Refining a nanobody against a streptococcal PqqD family protein

The target was a PqqD family protein from Streptococcus: MLEKNPFVTEKYQDNNLFLIYNNKVHILTGIAPFIWESIRNGISREYLLAEILNNYDVKEKKAEKDLEKIIKKLLVLGVLTEK

The starting nanobody, numbered sequentially rather than by an antibody scheme, was: EVQLVESGGGVVQPGGSLRLSCAASGFTFSDYDMHWVRQAPGKGPEWVSSISKNGDTKLYADSVKGRFTISRDNSKNTLYLQMNSLRPEDTALYYCARTVEYDSDDSGYWETIEYSSQGTLVTVSS

The two are predicted to dock like this:
């Protein structure tokens, strides 16, 4: 189950998503802002994948690859946690 | 140890100008894209401007475009921000930052910048 770190500040500026945490600013474009916005407390990867497929015209295998890559980066940066 | 030390802040009247400097040490300055971030009292951080490692590409937040100019001198390991036509809403603590990670692929762009110093205070008031 995925949860956003409550100490992260979110800001949209000039069409980019900024995640501010631990004296760092992460600047995200592309599908990553949509994935971040879709994360709600306790959400599963399966549900996030469904959200991507419902909102993007992409093949399931590519959506899975992009989702896993982005989730892994968010976890490494500490802006996202997983139970 | 990576160090970024800002200077040049102060109190100015609306319409005034200031030039901020950021002295860098502990890393190869010319290998890094650099940034200015500011934080107004009671607000979260706001990106202001960025400059590529070789100085050829400069980006500005819409709120400062046409008034602020970012520059760098790689021979002096120094980043600059020339601020003209200052407004009360420019009042903030100004930090310099460097890119510590970036990644791009067919899913988008990802960049991480880091700021860790005390910053330099700019106060614009009449």
């Amino acid at each position: 189950m995925l949860e956003k770190n409550p100490f992260v500040t979110e800001k949209y500026q000039d069409n980019n998503l900024f995640l501010i945490y631990n004296n760092k600013v992460h600047i995200l474009t592309g599908i990553a802002p949509f994935i971040w916005e879709s994360i709600r407390n306790g959400i599963s990867r399966e549900y996030l994948l469904a959200e991507i497929l419902n909102n993007y015209d992409v093949k399931e295998k590519k959506a899975e690859k992009d989702l896993e890559k982005i989730i892994k980066k968010l976890l490494v940066l500490g802006v996202l946690t997983e139970k | 140890e990576v160090q970024l030390v800002e200077s040049g802040g102060g109190v100015v009247q609306p319409g005034g100008s200031l030039r901020l400097s950021c002295a860098a040490s502990g890393f190869t300055f010319s290998d890094y894209d650099m940034h200015w971030v500011r934080q107004a009292p009671g607000k979260g951080p706001e990106w202001v401007s960025s400059i590529s490692k070789n100085g050829d590409t400069k980006l500005y937040a819409d709120s400062v475009k046409g008034r602020f100019t970012i520059s760098r001198d790689n021979s002096k390991n120094t980043l600059y921000l020339q601020m003209n036509s200052l407004r009360p809403e420019d009042t903030a603590l100004y930090y310099c930052a460097r890119t510590v990670e970036y990644d791009s692929d067919d899913s988008g762009y990802w960049e991480t910048i880091e700021y860790s110093s005390q910053g330099t205070l700019v106060t614009v008031s009449s």

Nothing was measured at the bench; every structure and every effect on binding came from a model's predictions.

The first variant combined D103W and I113F. The binder's Asp103 had formed salt bridges with the target's Lys69 and Lys73, while Ile113 lay against target Val25 and shared a backbone hydrogen bond with it. Honestly, this mutant looked like an improvement in the predictions, and it became the template, the design on which further changes were made. Trp103 rested against Lys69, and Phe113 kept the Val25 contacts while also reaching target Ile27. Extra nonpolar contact probably helped, though neither change could take sole credit.

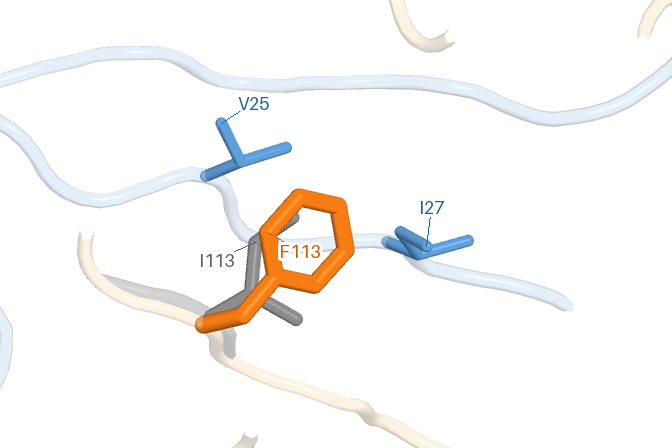
I113F beside target Val25 and Ile27, with the old side chain gray, the new one orange and target residues blue. Throughout, dashed lines are the polar contacts of just the one model drawn; the text goes by what most predictions agree on, which may be fewer bonds.

Next came D105F and Y109N. Binder Asp105 had paired with target Lys69, and Tyr109 had leaned on target Thr29 and hydrogen-bonded to it through the backbone. The predicted outcome for engagement of the target was essentially no change, so the template stayed. Phe105 traded the salt bridge for contact with target Asp66 and Ile70, Asn109 kept the backbone bonds, and binder Ser107 gained contacts nearby. Gains and losses may have cancelled.

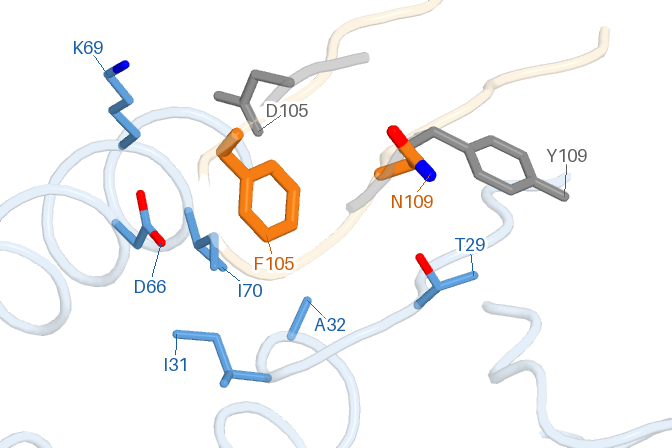
Y109N and D105F, with target Thr29, Asp66, Lys69 and Ile70.

E101Q and E114N neutralized two binder acids: Glu101, salt-bridged to target Lys73, and Glu114, which touched target Lys24. After these changes, the binder was predicted to bind far more loosely, and both were dropped. The model could not place it reliably, leaving no contacts to read. Negative charge near those lysines may have mattered.

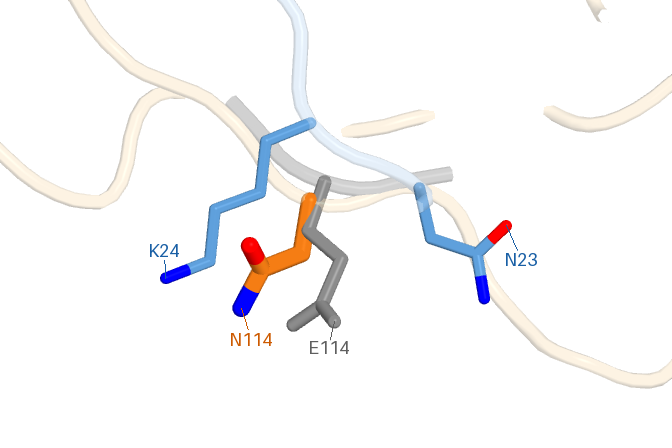
E114N, with target Asn23 and Lys24.

W110F was paired with T112H. Binder Trp110 had nestled among the target's Leu28, Ile70, Lys73, Leu74 and Leu77, while Thr112 touched target Lys24 and His26, hydrogen-bonding to the latter. Once the pair was introduced, the modelled interaction weakened sharply, and the template stood. No trustworthy arrangement emerged. Phenylalanine may have underfilled the hydrophobic patch, histidine may have crowded its neighbours, or both.

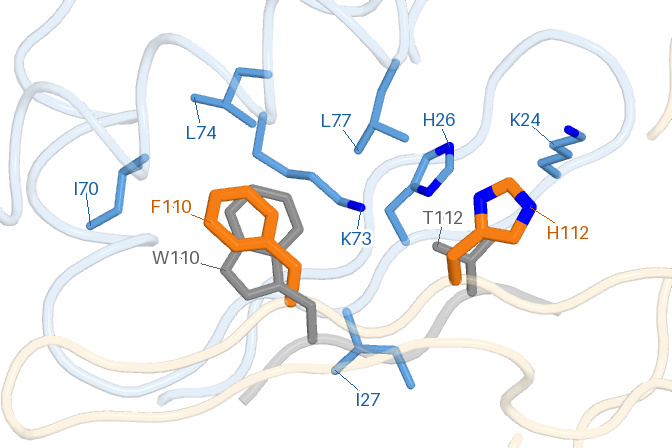
W110F and T112H, with target Lys24, His26, Lys73, Leu74 and Leu77.

Then came V100I and E111I. Binder Val100 had made no lasting contact, and Glu111 had shared a backbone hydrogen bond with target Ile27. This mutant looked like a step forward in the model and became the new template. Ile100 reached target Lys24, Ile111 kept the backbone bond, and the backbone of binder Pro45 picked up a hydrogen bond to target Lys11. The longer reach at 100 may have helped, as may isoleucine's preference for an extended strand at 111.

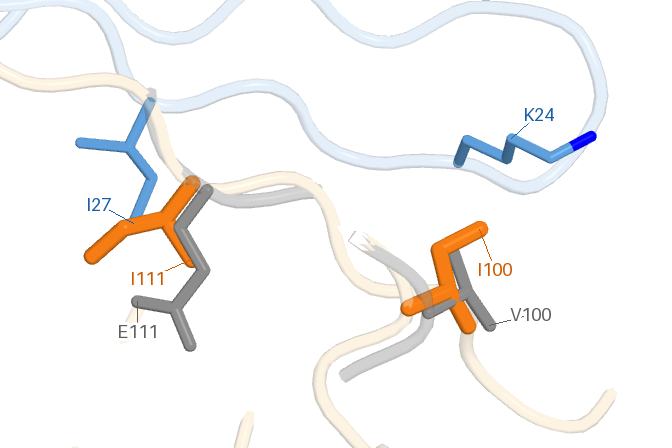
E111I and V100I, with target Lys24 and Ile27.

F113I and Y115H altered two aromatic residues of the binder. Phe113 had covered target Val25 and Ile27, and Tyr115 had touched Val25 and Asn23, pairing backbones with the latter. The computed outcome for engagement was a large loss, and neither change was kept. Ile113 fell short of Ile27, His115 lost both Val25 and the backbone bond, and binder Glu114 left target Lys24. This end of the binding loop seemed to have loosened.

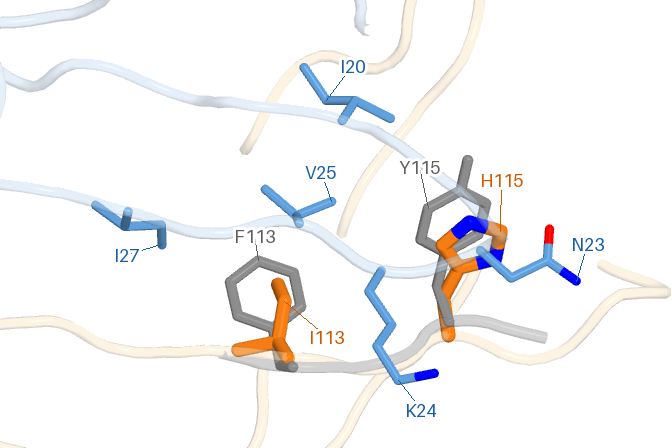
F113I and Y115H, with target Asn23, Val25 and Ile27.

Another variant carried E101Y and T112Q, replacing the binder's salt-bridge partner for target Lys73 and its hydrogen-bond partner for target His26. After these changes, the binder was expected to hold on much more weakly, so the template remained. Its position on the target became uncertain. Losing either polar interaction could have been responsible.

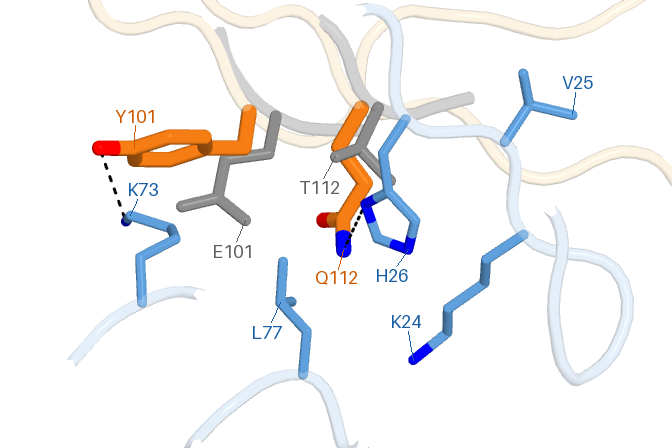
T112Q and E101Y, with target Lys24, His26 and Lys73.

D105Q came with Y115L. Binder Asp105 had bridged to target Lys69, and Tyr115 had sat against target Asn23 and Val25. Once these were introduced, the predicted interaction persisted about unaltered, and so did the template. Gln105 only grazed target Asp66, Leu115 kept the Val25 contact and the backbone bond to Asn23, and binder Trp103 reached target Ile70. That suggested the salt bridge was dispensable and leucine could stand in for the ring.

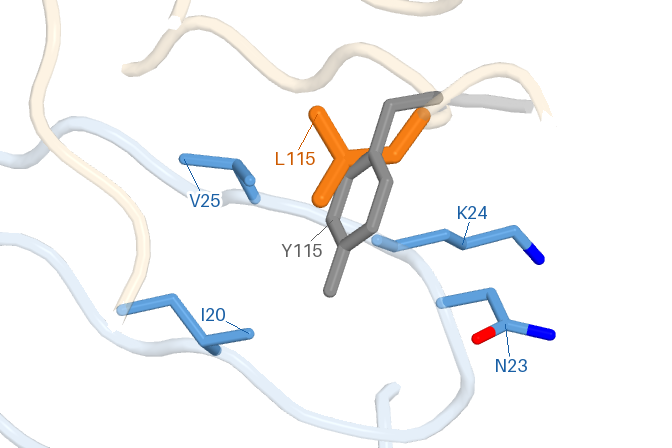
Y115L, with target Ile20, Asn23 and Val25.

W103Y and I111T followed. Binder Trp103 had rested on target Lys69, and Ile111 had paired backbones with target Ile27. Honestly, the modelled mutant looked like a step backward, and it was set aside. Tyr103 still touched Lys69 and even hydrogen-bonded to it, and Thr111 kept its backbone bond, though binder Pro45 lost its bond to target Lys11. The contacts explained little; reduced hydrophobicity at either position was one possibility.

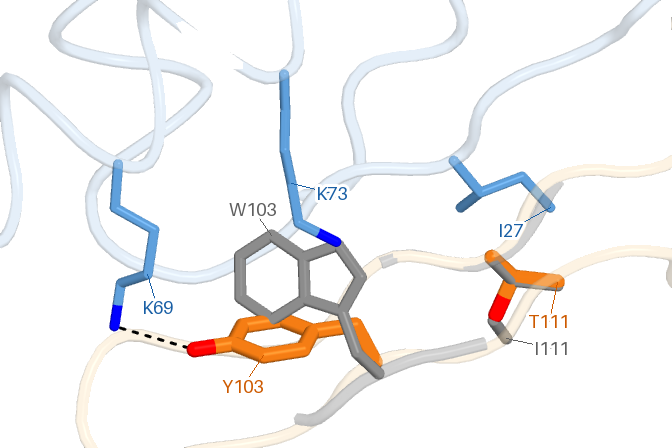
I111T and W103Y, with target Ile27, Lys69 and Lys73.

I100N and F113S put polar groups where binder Ile100 had met target Lys24 and Phe113 had met target Val25 and Ile27. The predicted outcome for engagement was a heavy loss, and the template was retained. The model settled on no dependable complex. Presumably small polar side chains could not cover the nonpolar surface at one or both sites.

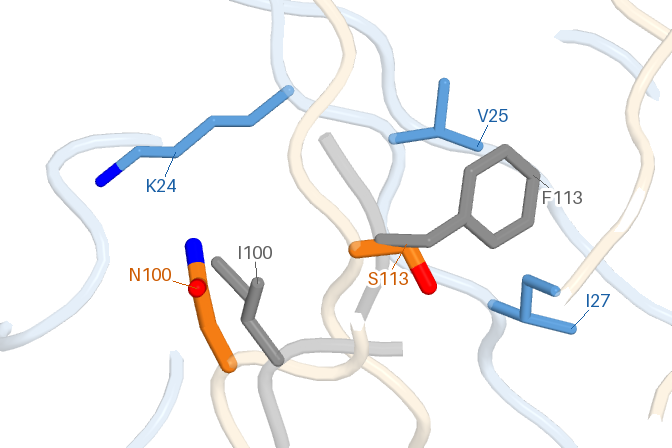
F113S and I100N, with target Lys24, Val25 and Ile27.

F113I was then made alone, removing the binder ring that spanned target Val25 and Ile27. After F113I, the binder was predicted to bind more loosely, so phenylalanine stayed. Isoleucine held on to Val25 but missed Ile27, suggesting that the ring's reach mattered. The loss was milder than with Y115H alongside, implying that histidine had carried its own cost.

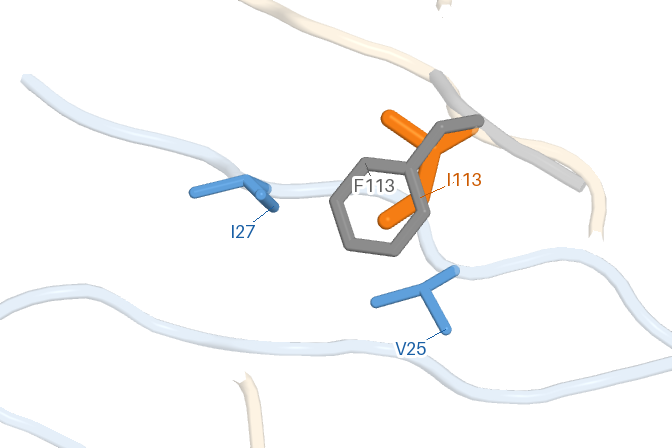
F113I, with target Val25 and Ile27.

T112I replaced the binder threonine that touched target Lys24 and hydrogen-bonded to target His26. Once it was introduced, the computed interaction weakened greatly, and the change was discarded. Ile112 lay against the target's His26 and Leu77, without the hydrogen bond or the Lys24 contact. Since both side chains branch at the same carbon, threonine's hydroxyl or smaller size probably made the difference.

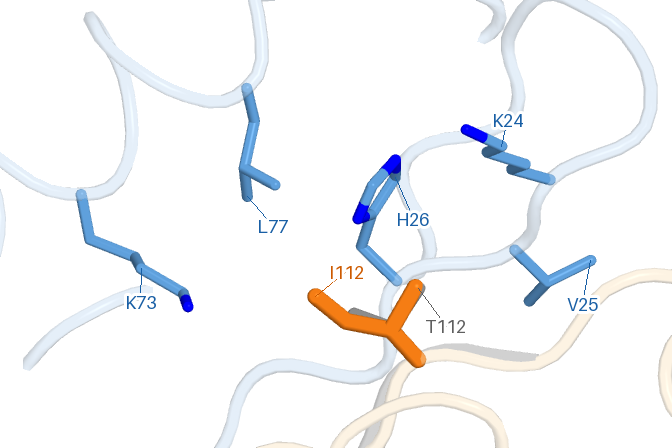
T112I, with target Lys24, His26 and Leu77.

W110Q exchanged the binder tryptophan lodged among target Leu28, Lys73, Leu74 and Leu77. This mutant looked like a setback in the predictions, and the template stood. Gln110 touched only Leu28, and binder Pro45 lost its bond to target Lys11. A leucine-rich patch apparently suited a broad nonpolar ring better than a slender amide.

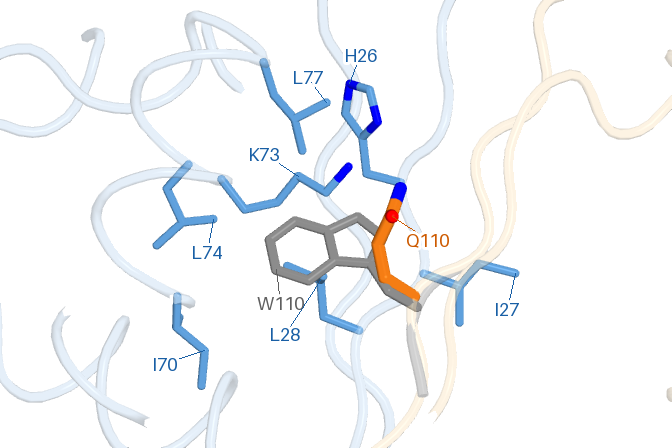
W110Q, with target Leu28, Lys73, Leu74 and Leu77.

S107K and I111R added positive charge where binder Ser107 and Ile111 had paired backbones with target Ile31 and Ile27, respectively. The modelled outcome for engagement was a steep loss, and neither was carried forward. Both backbone bonds survived, Lys107 touched target Asp66, and binder Asp106 no longer sat near that like charge, so the contacts did not explain the result. Long cationic side chains may have been unwelcome at one or both spots on this lysine-rich target.

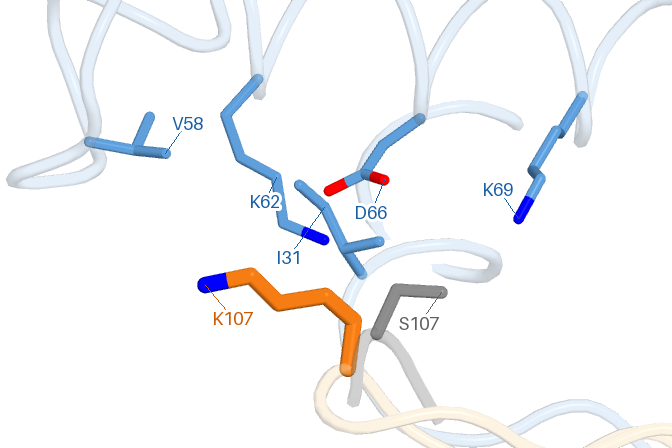
S107K, with target Ile31, Lys62, Asp66 and Lys69.

T112Q was also made alone, at the binder threonine beside target Lys24 and His26. After T112Q, the binder was expected to bind far more loosely, and threonine stayed. No reliable placement was found. Polarity alone evidently did not suffice, which pointed to a need for a compact side chain. This also left E101Y unjudged, since its earlier partner could cause a large loss unaided.

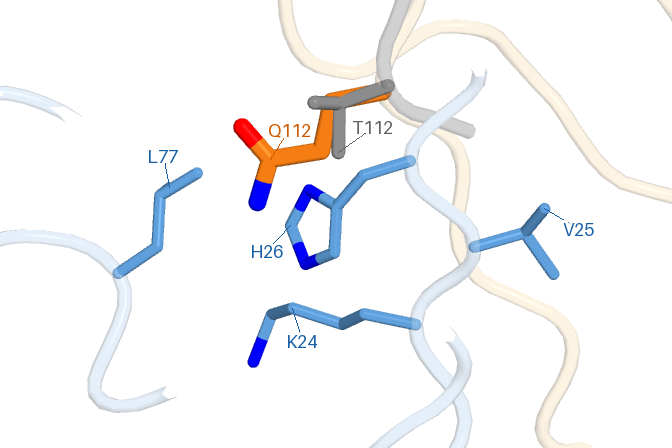
T112Q, with target Lys24, Val25, His26 and Leu77.

Y109K replaced the binder tyrosine that leaned on target Thr29 and made backbone hydrogen bonds to it. Once it was introduced, the predicted interaction strengthened, and this variant became the template. Lys109 kept the bonds but lost the ring's contact. Farther off, binder Tyr60 and Asp62 gained hydrogen bonds to target Gln13, while binder Pro45, Trp47 and Asp62 lost theirs to target Lys11, Gln13 and Asp14, respectively. The ring seemed dispensable, as Y109N had suggested, but the contacts gave no clear reason for the gain.

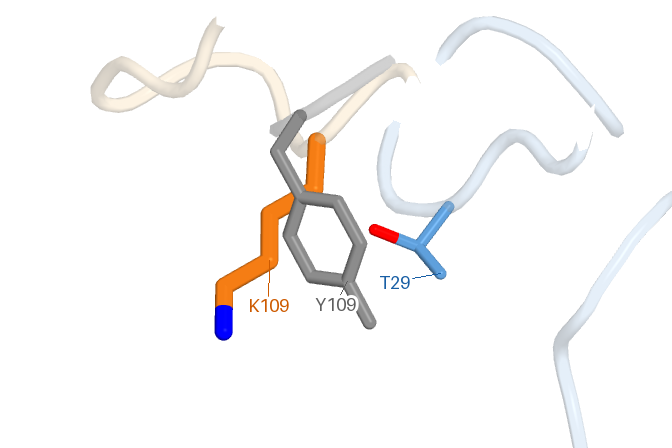
Y109K, with target Thr29.

The best design carried V100I, D103W, Y109K, E111I and I113F, and was predicted to be far better than the start, with a confidently modelled interface: EVQLVESGGGVVQPGGSLRLSCAASGFTFSDYDMHWVRQAPGKGPEWVSSISKNGDTKLYADSVKGRFTISRDNSKNTLYLQMNSLRPEDTALYYCARTIEYWSDDSGKWITFEYSSQGTLVTVSS

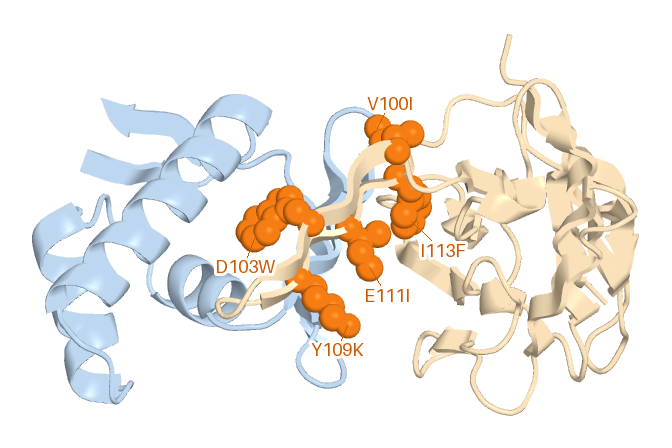
The whole final complex, with the target pale blue, the binder pale orange and the side chains that differ from the start as orange spheres.

So what did this target want? The predictions favored a binder loop running along the target's strand, with positions 107, 109, 111, 113 and 115 pairing backbones with target Ile31, Thr29, Ile27, Val25 and Asn23. On that loop, single changes supported tryptophan at 110 for the leucine patch, small hydroxyl-bearing threonine at 112 for target His26, phenylalanine at 113 to span Val25 and Ile27, and lysine over tyrosine at 109.

Paired changes argued more tentatively for isoleucine at binder positions 100 and 111, tryptophan at 103, tyrosine or leucine at 115, and keeping the glutamates at 101 and 114 near target lysines, while 105 seemed tolerant. The predictions disfavored larger residues at 112, smaller or polar ones at 110 and 113, histidine at 115, and positive charge at 107 and 111 together.